# Interface mutations in a minibinder against a Branchiostoma fatty acid-binding protein

The target is the liver-like fatty acid-binding protein from Branchiostoma.

Target sequence: MPFDLAKGTGTWKGSKRSDNYGEIMAKMGIPADVQAMMKDAEFPIEITVSGNTFTSKATMLGKTSENTFTLGQECEETDPTGNKRKVTYSIEGDTLVSVHPNHDGKGLEVRQTRRWLDDKTLRTEYKCGDLEGWTEMQKI

Starting minibinder sequence: ETYIERLLKAAKAGDKKKFKKLLKEYFPNTPESFLDEFDFENPTIKKVKEAVLIMAIDIVNRQ

Predicted complex (target, then binder):
């Protein structure tokens, strides 16, 4: 079954992650003491889907970001600090794939492959250079 | 010495240049406008942690 983008509409939060998630964060440039802080500080995201376009909205410590992505098009996302990154989303079979060609501003490519485990659980597989890991998000 | 401790030390010393340099070592694309919002007049560990969390969470978990 092709990935059903419309199932993404709703509010989601992180629920599970692979045992090597600390190594993934380190690969993305996050210092160890910051990694420990991040484990307790995940924030819900709101997703709204319309056709092949979706909007992601998050509020973190009083700062709000809202970004719109269209499948198959390279988009520029803006984070709550105003930092901008390129990303392309596409559907590949039963997965939603995103590629950040320069995720950290230092040349790190990050590829994420997402699939539904059920109507309320999204499994994301990460490939960050040579490292692979995963997370899950739950609909709340 | 942790990253947060290094940042707080620079902030309490009023060393804005060092504070921004330390932040950019891990978060090189952070806009100067965001860095300029930090309260160097009354720096606390909470304020340092919050600034860093916003930058880090968005790098990793913004999906």
């Amino acid at each position: 079954m092709p990935f059903d983008l419309a199932k993404g509409t709703g509010t989601w939060k992180g629920s599970k992650r692979s045992d090597n998630y600390g190594e993934i964060m380190a690969k993305m440039g996050i210092p160890a003491d910051v990694q420990a802080m991040m484990k307790d500080a995940e924030f819900p995201i709101e997703i709204t889907v319309s056709g092949n376009t979706f909007t992601s909205k998050a509020t973190m410590l009083g700062k709000t970001s809202e970004n719109t992505f269209t499948l198959g098009q390279e988009c520029e996302e803006t984070d709550p600090t105003g930092n901008k990154r390129k990303v392309t989303y596409s559907i590949e079979g039963d997965t939603l794939v995103s590629v950040h060609p320069n995720h950290d501003g230092k040349g790190l490519e990050v590829r994420q492959t997402r699939r539904w485990l059920d109507d309320k659980t999204l499994r994301t597989e990460y490939k960050c250079g040579d490292l692979e890991g995963w997370t899950e998000m739950q609909k709340i | 010495e942790t990253y947060i401790e290094r940042l707080l030390k620079a902030a309490k010393a009023g060393d804005k240049k060092k504070f921004k340099k330390l932040l950019k070592e891990y978060f090189p694309n952070t806009p100067e406008s965001f860095l300029d919002e930090f309260d160097f007049e009354n720096p606390t560990i909470k304020k340092v942690k919050e600034a860093v969390l916003i930058m880090a969470i968005d790098i990793v978990n913004r999906q």

All structures and effects on binding described here come from computation, not from experiment.

## Round 1: E50F

Under E50F, predicted affinity for the target falls sharply. In the starting design, Glu50 on binder helix 4 rests against target Leu61. Phenylalanine might seem a good partner for leucine, but the variant cannot be placed reliably on the target, so its contacts offer no explanation. The starting design remains the reference, the best design so far.

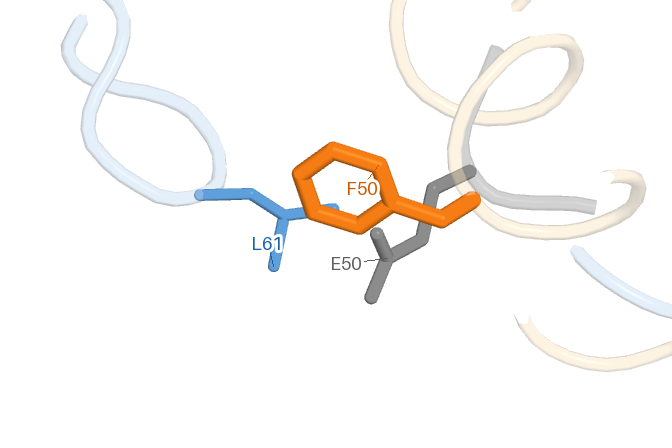
E50F beside target Leu61, with the old side chain in gray, the new one in orange and the target in blue. These views use one predicted model apiece and draw its polar contacts as dashes; the description keeps to bonds found in a majority of the models.

## Round 2: I59K

The predicted effect of I59K is favorable for binding. Ile59, on binder helix 4, lies against target Ile30 and His103 and makes a backbone hydrogen bond to the latter. Lys59 keeps the Ile30 contact but trades His103 for target Met28, touching it and hydrogen-bonding to its backbone. Lysine plausibly suits this site by combining a nonpolar stem with a hydrogen-bond donor. I59K enters the reference.

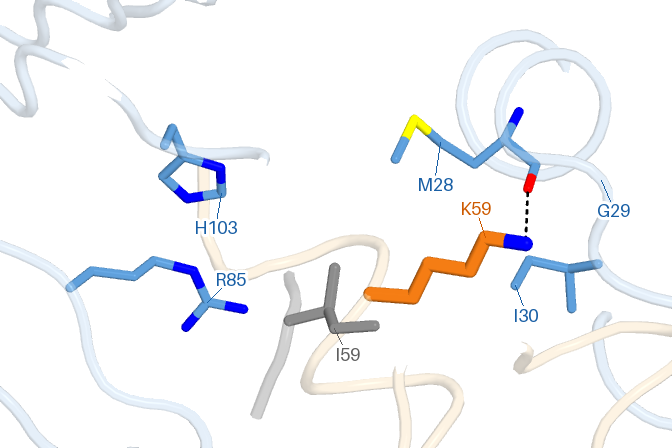
I59K with target Met28, Gly29, Ile30, Arg85 and His103.

## Round 3: D58M and K59D

Introducing D58M and K59D into binder helix 4 decreases predicted affinity. Met58 removes the like-charge pairing of Asp58 with target Asp79 and reaches target Met60, Pro80 and Thr81, but gives up a salt bridge to target Arg85. Asp59 only grazes target Met28 and lacks the lysine's hydrogen bond. Either mutation could be responsible, and neither is kept.

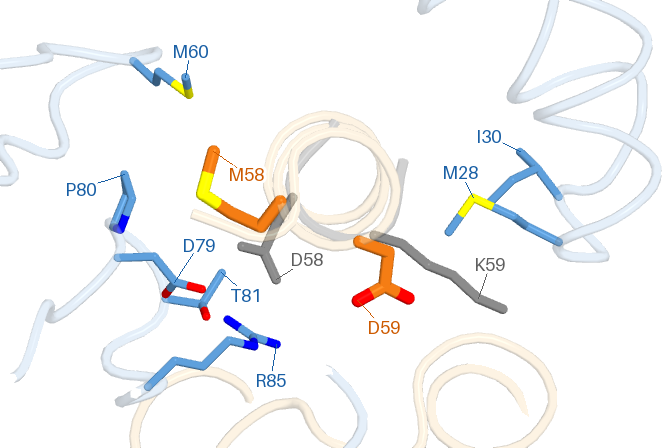
D58M and K59D among target Met28, Ile30, Met60, Asp79 and Arg85.

## Round 4: F34Q

Under F34Q, modelled affinity goes down. Phe34, on binder helix 3, sits against target Lys63 and Thr81, whereas Gln34 reaches only Thr81. Elsewhere, helix 4 gains contacts with target Pro80 and Thr81, but binder Asp58 loses its salt bridge. The aromatic ring probably covers the lysine's hydrocarbon stem better than an amide can, and Phe34 stays.

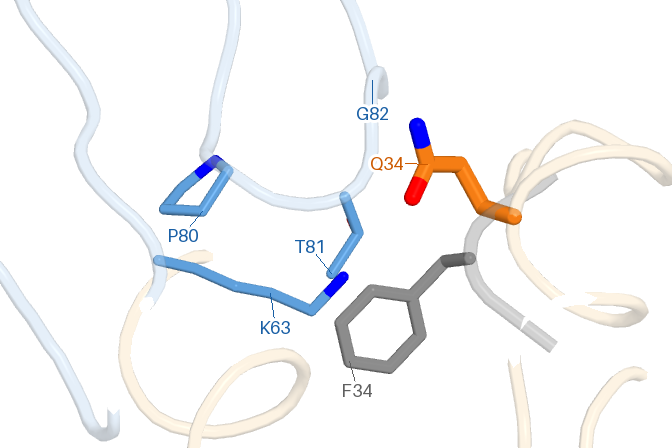
F34Q with target Lys63, Pro80, Thr81 and Gly82.

## Round 5: K59E

The computed effect of K59E is unfavorable for binding. Binder Glu59 still touches target Ile30 but loses both the packing and the hydrogen bond at target Met28. A carboxylate cannot donate a hydrogen bond to a backbone carbonyl, which would also fit the result with aspartate in round 3. The reference retains Lys59.

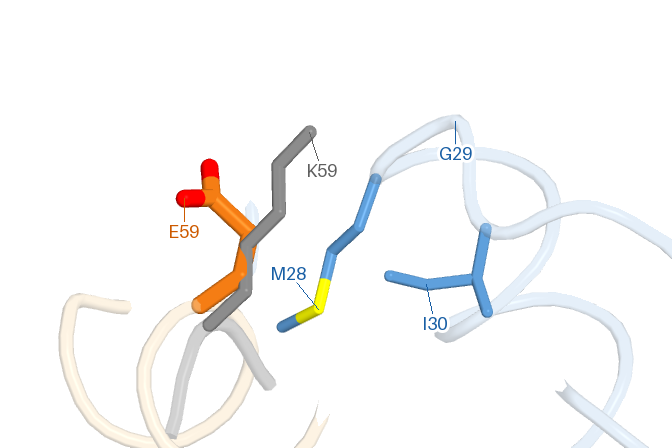
K59E beside target Met28, Gly29 and Ile30.

## Round 6: Y3S

Introducing Y3S into the binder greatly decreases its predicted affinity. Tyr3, on helix 1, covers target Pro31 and Val34 and makes a backbone hydrogen bond to target Asp33. No dependable bound arrangement emerges for the variant. Serine is presumably too small to replace the ring on this nonpolar patch, and the mutation is dropped.

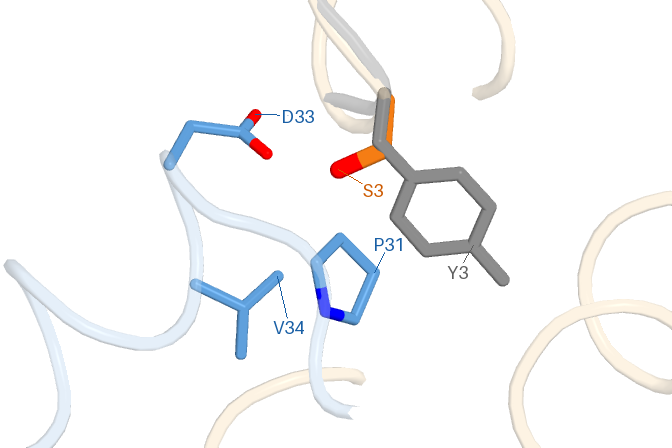
Y3S laid onto the earlier design's pose, with target Pro31, Asp33 and Val34.

## Round 7: I4R

Under I4R, expected affinity drops steeply. Ile4, on binder helix 1, contacts target Met37 while its backbone bonds to target Asp33. The variant's position on the target is uncertain, so any reason is tentative: a long, positively charged side chain may be poorly tolerated at the amino end of this helix, even with an aspartate nearby. The reference is unchanged.

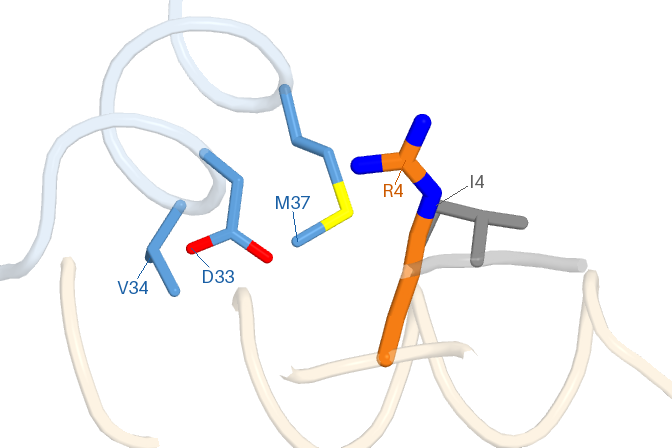
I4R with target Asp33, Val34 and Met37.

## Round 8: R62H

The predicted effect of R62H is roughly neutral for binding. Arg62, at the end of binder helix 4, touches and hydrogen-bonds to target His103 but lies near the like charge of target Arg85. His62 avoids that pairing, also bonds to His103 and adds contact with target Gln112. These apparent gains bring no clear advantage, and Arg62 stays.

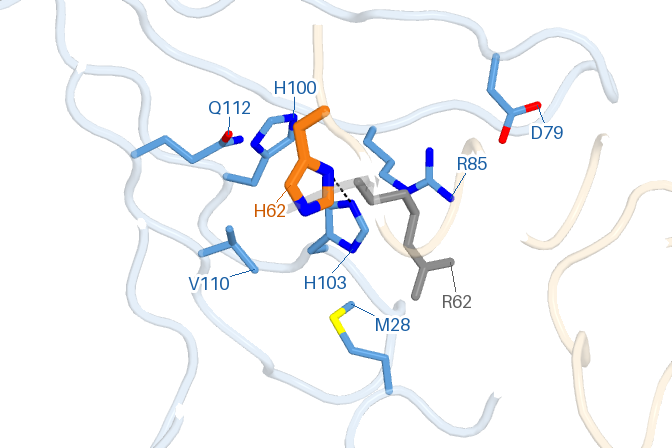
R62H among target Arg85, His103, Val110 and Gln112.

## Round 9: Y26H

Introducing Y26H into binder helix 2 increases computed affinity. Tyr26 rests on target Pro31, and His26 preserves that contact while adding a hydrogen bond to the backbone of target Gly29. The smaller ring appears to put a polar nitrogen within reach of the target loop without sacrificing packing. Binder Arg62 also no longer sits close to target Arg85. Y26H joins I59K in the reference.

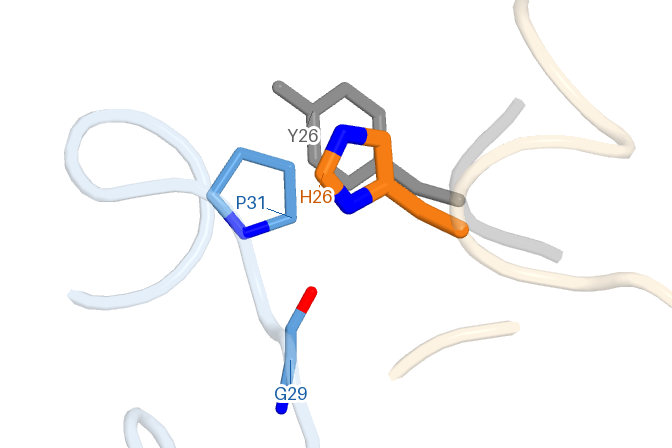
Y26H beside target Gly29 and Pro31.

## Round 10: N29Y and D58A

Under N29Y and D58A together, predicted affinity rises sharply. In the binder loop after helix 2, Tyr29 keeps the hydrogen bonds that Asn29 makes to target Asn83 and Asp104, and adds packing against Asp104. On helix 4, Ala58 still touches target Asp79 but no longer confronts it with a negative charge, at the cost of the salt bridge to target Arg85.

Added packing and relief of repulsion are both plausible causes, and their shares cannot be separated. Both mutations are carried into the reference.

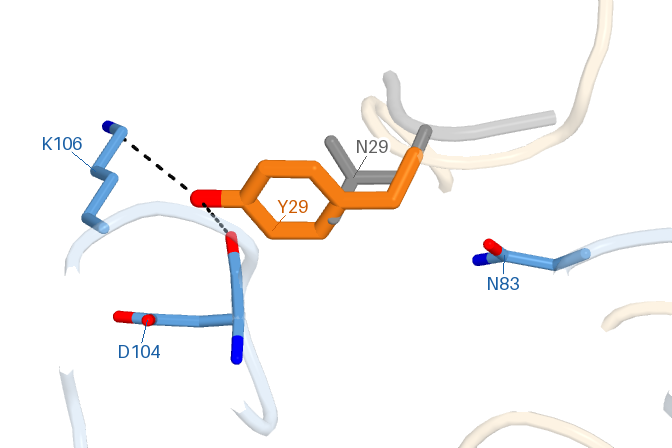
N29Y with target Asn83, Asp104 and Lys106.

## Round 11: I4K and E37H

The modelled effect of I4K with E37H is strongly unfavorable for binding. Binder Lys4 keeps the isoleucine's contacts and adds a salt bridge to target Asp33, but binder Thr2 loses its hydrogen bond to that aspartate. On helix 3, Glu37 forms a salt bridge with target Lys63, whereas His37 finds no lasting partner. The new ion pair apparently fails to offset the losses, though neither mutation is tested alone. Both are discarded.

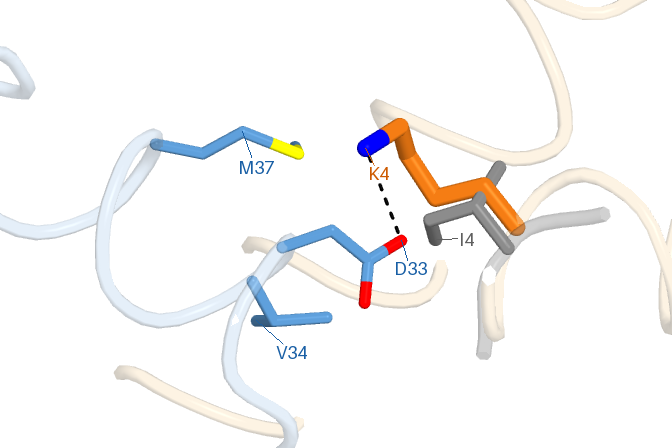
I4K with target Asp33, Val34 and Met37.

## Round 12: F27L and V60M

Introducing F27L and V60M into the binder greatly decreases expected affinity. Phe27, in the loop after helix 2, lies against target Ile30, which Leu27 scarcely reaches. On helix 4, methionine in place of Val60 keeps target Met28 and Met38 and gains Tyr21 and Met25, but also leaves Ile30. Poorer coverage of Ile30 or crowding by the longer side chain may explain the result, although binder Ala56 regains contact with Ile30. Neither mutation is kept.

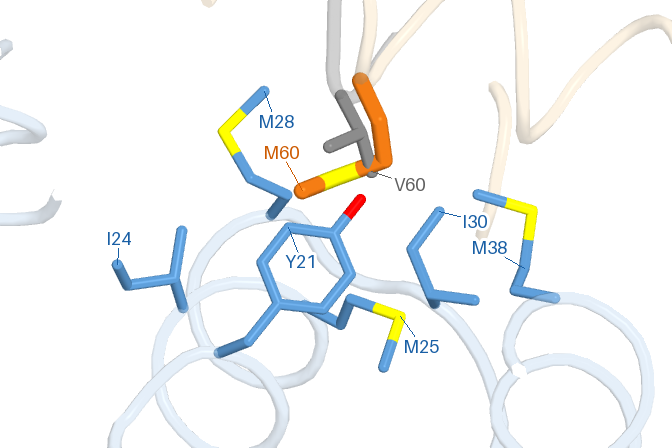
V60M among target Tyr21, Met25, Met28, Ile30 and Met38.

## Round 13: I4N

Under I4N, predicted affinity holds about steady. Binder Asn4 keeps the backbone hydrogen bond to target Asp33 and exchanges packing on target Met37 for a side-chain hydrogen bond to Asp33. This position therefore seems not to require a hydrophobic residue, which points to length or positive charge as the problem with arginine. The reference keeps Ile4.

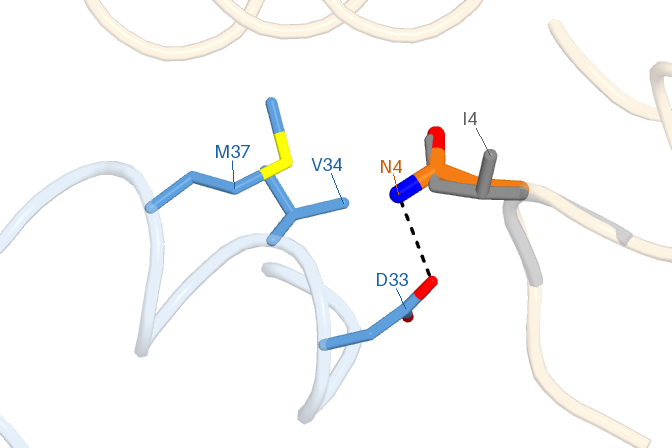
I4N with target Asp33, Val34 and Met37.

## Round 14: Y3E

The computed effect of Y3E is highly unfavorable for binding. Binder Glu3 retains contact with target Pro31 and the backbone bond to Asp33, but loses target Val34, and binder Thr2 loses its hydrogen bond to Asp33. Together with the serine variant, this suggests that the patch needs the broad surface of a ring. Negative charge near Asp33 may add to the cost. Tyr3 stays.

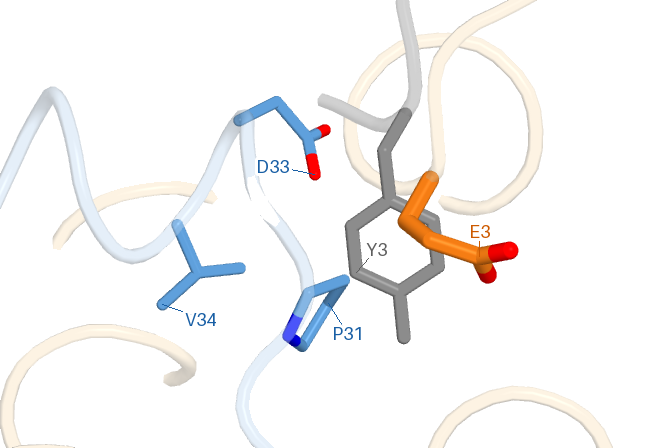
Y3E beside target Pro31, Asp33 and Val34.

## Round 15: E37D and A56F

Introducing E37D and A56F into the binder sharply decreases modelled affinity. Asp37 on helix 3 has the charge of glutamate but a shorter reach, and the salt bridge to target Lys63 disappears. On helix 4, Ala56 touches only target Met38, while Phe56 also meets Met25, Ile30 and Val34. However, binder Phe34 and Ile54 lose Lys63, and binder Ile57 loses Met38. The ring may wedge the surfaces apart, but its effect cannot be separated from that of E37D. The reference is unchanged.

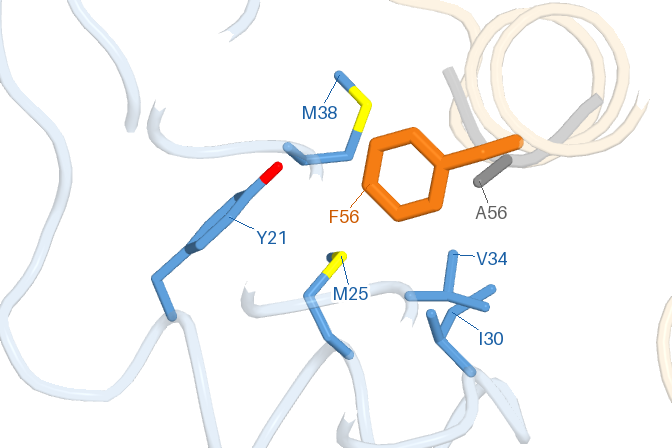
A56F among target Tyr21, Met25, Ile30, Val34 and Met38.

## Round 16: I4H and I54W

Under I4H and I54W, predicted affinity falls steeply. In the reference, Ile4 on helix 1 touches target Met37, and Ile54 on helix 4 fits among target Leu61, Lys63 and Pro80. The variant yields no trustworthy model of the complex, so its contacts are unknown. Tryptophan may be too bulky for its site, but the histidine could also be responsible. Both are dropped.

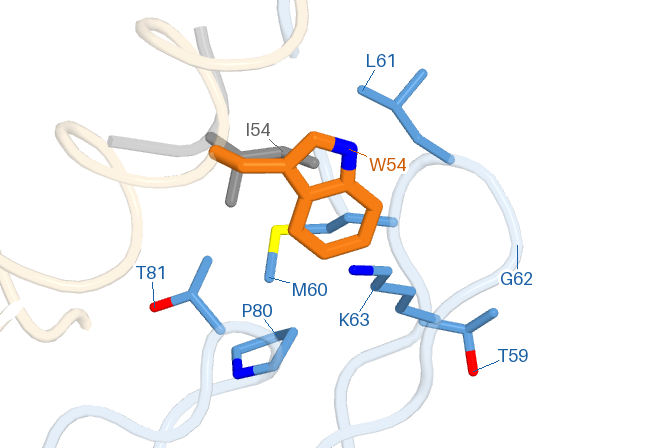
I54W with target Met60, Leu61, Lys63, Pro80 and Thr81.

## Round 17: L53V

The expected effect of L53V is unfavorable for binding. Leu53, on binder helix 4, spans target Met37, Met38, Ala41 and Leu61, whereas Val53 reaches only Met37. Binder Tyr29 and Arg62 also lose backbone hydrogen bonds to the target. Valine is probably too short to fill this hydrophobic site, and it is generally less suited to a helix. Leu53 stays.

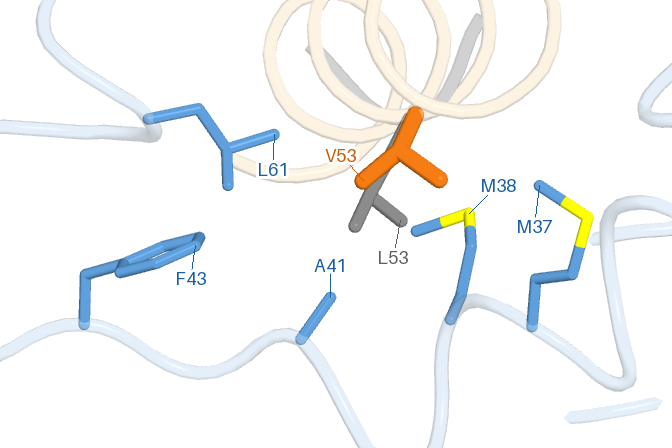
L53V among target Met37, Met38, Ala41, Phe43 and Leu61.

## Best-ranked design

The best design is the reference established in round 10, which carries Y26H, N29Y, D58A and I59K. It ranks far above the starting design in predicted binding, and its interface is modelled with confidence.

Final sequence: ETYIERLLKAAKAGDKKKFKKLLKEHFPYTPESFLDEFDFENPTIKKVKEAVLIMAIAKVNRQ

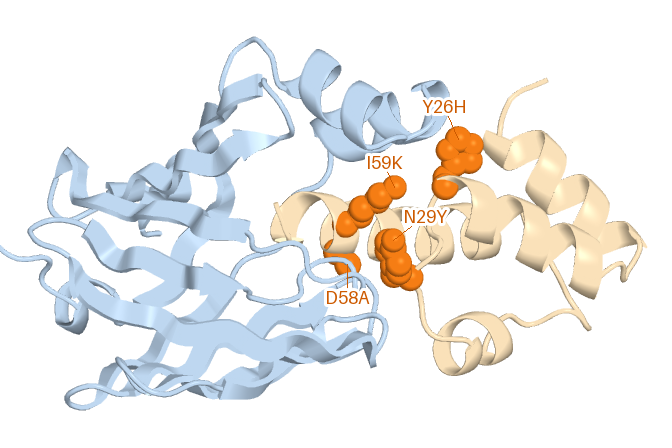
The whole final complex, with the target in pale blue, the binder in pale orange and the side chains that differ from the start as orange spheres.

## What the predictions favor

The predictions favor a closely fitted hydrophobic face on binder helix 4. Leu53, Ala56, Ile57 and Val60 meet a methionine-rich target surface around Met38, while Ile54 lies against target Leu61, Lys63 and Pro80. Position 53 does better with the reach of leucine than with valine. Variants with larger residues at 54, 56 or 60 all rank far lower, although each carries a second mutation, so the case against bulk is only suggestive.

Around this face, the models prefer rings. Binder Tyr3 on target Pro31 and Val34, and binder Phe34 on target Lys63 and Thr81, both outperform the polar replacements tried. Binder Phe27 on target Ile30 and the salt bridge from binder Glu37 to target Lys63 also seem worth preserving, on the evidence of paired mutations.

Along the target loops, the favored side chains both pack and hydrogen-bond to the backbone: binder His26 bonds to target Gly29, and binder Lys59 to the adjacent Met28. Binder Tyr29 against target Asp104 and a small, uncharged Ala58 beside target Asp79 are favored as a pair. Binder position 4 tolerates asparagine and position 62 tolerates histidine. The predictions argue against an acidic residue at 59, arginine and possibly lysine at 4, and new contacts made at the expense of established packing.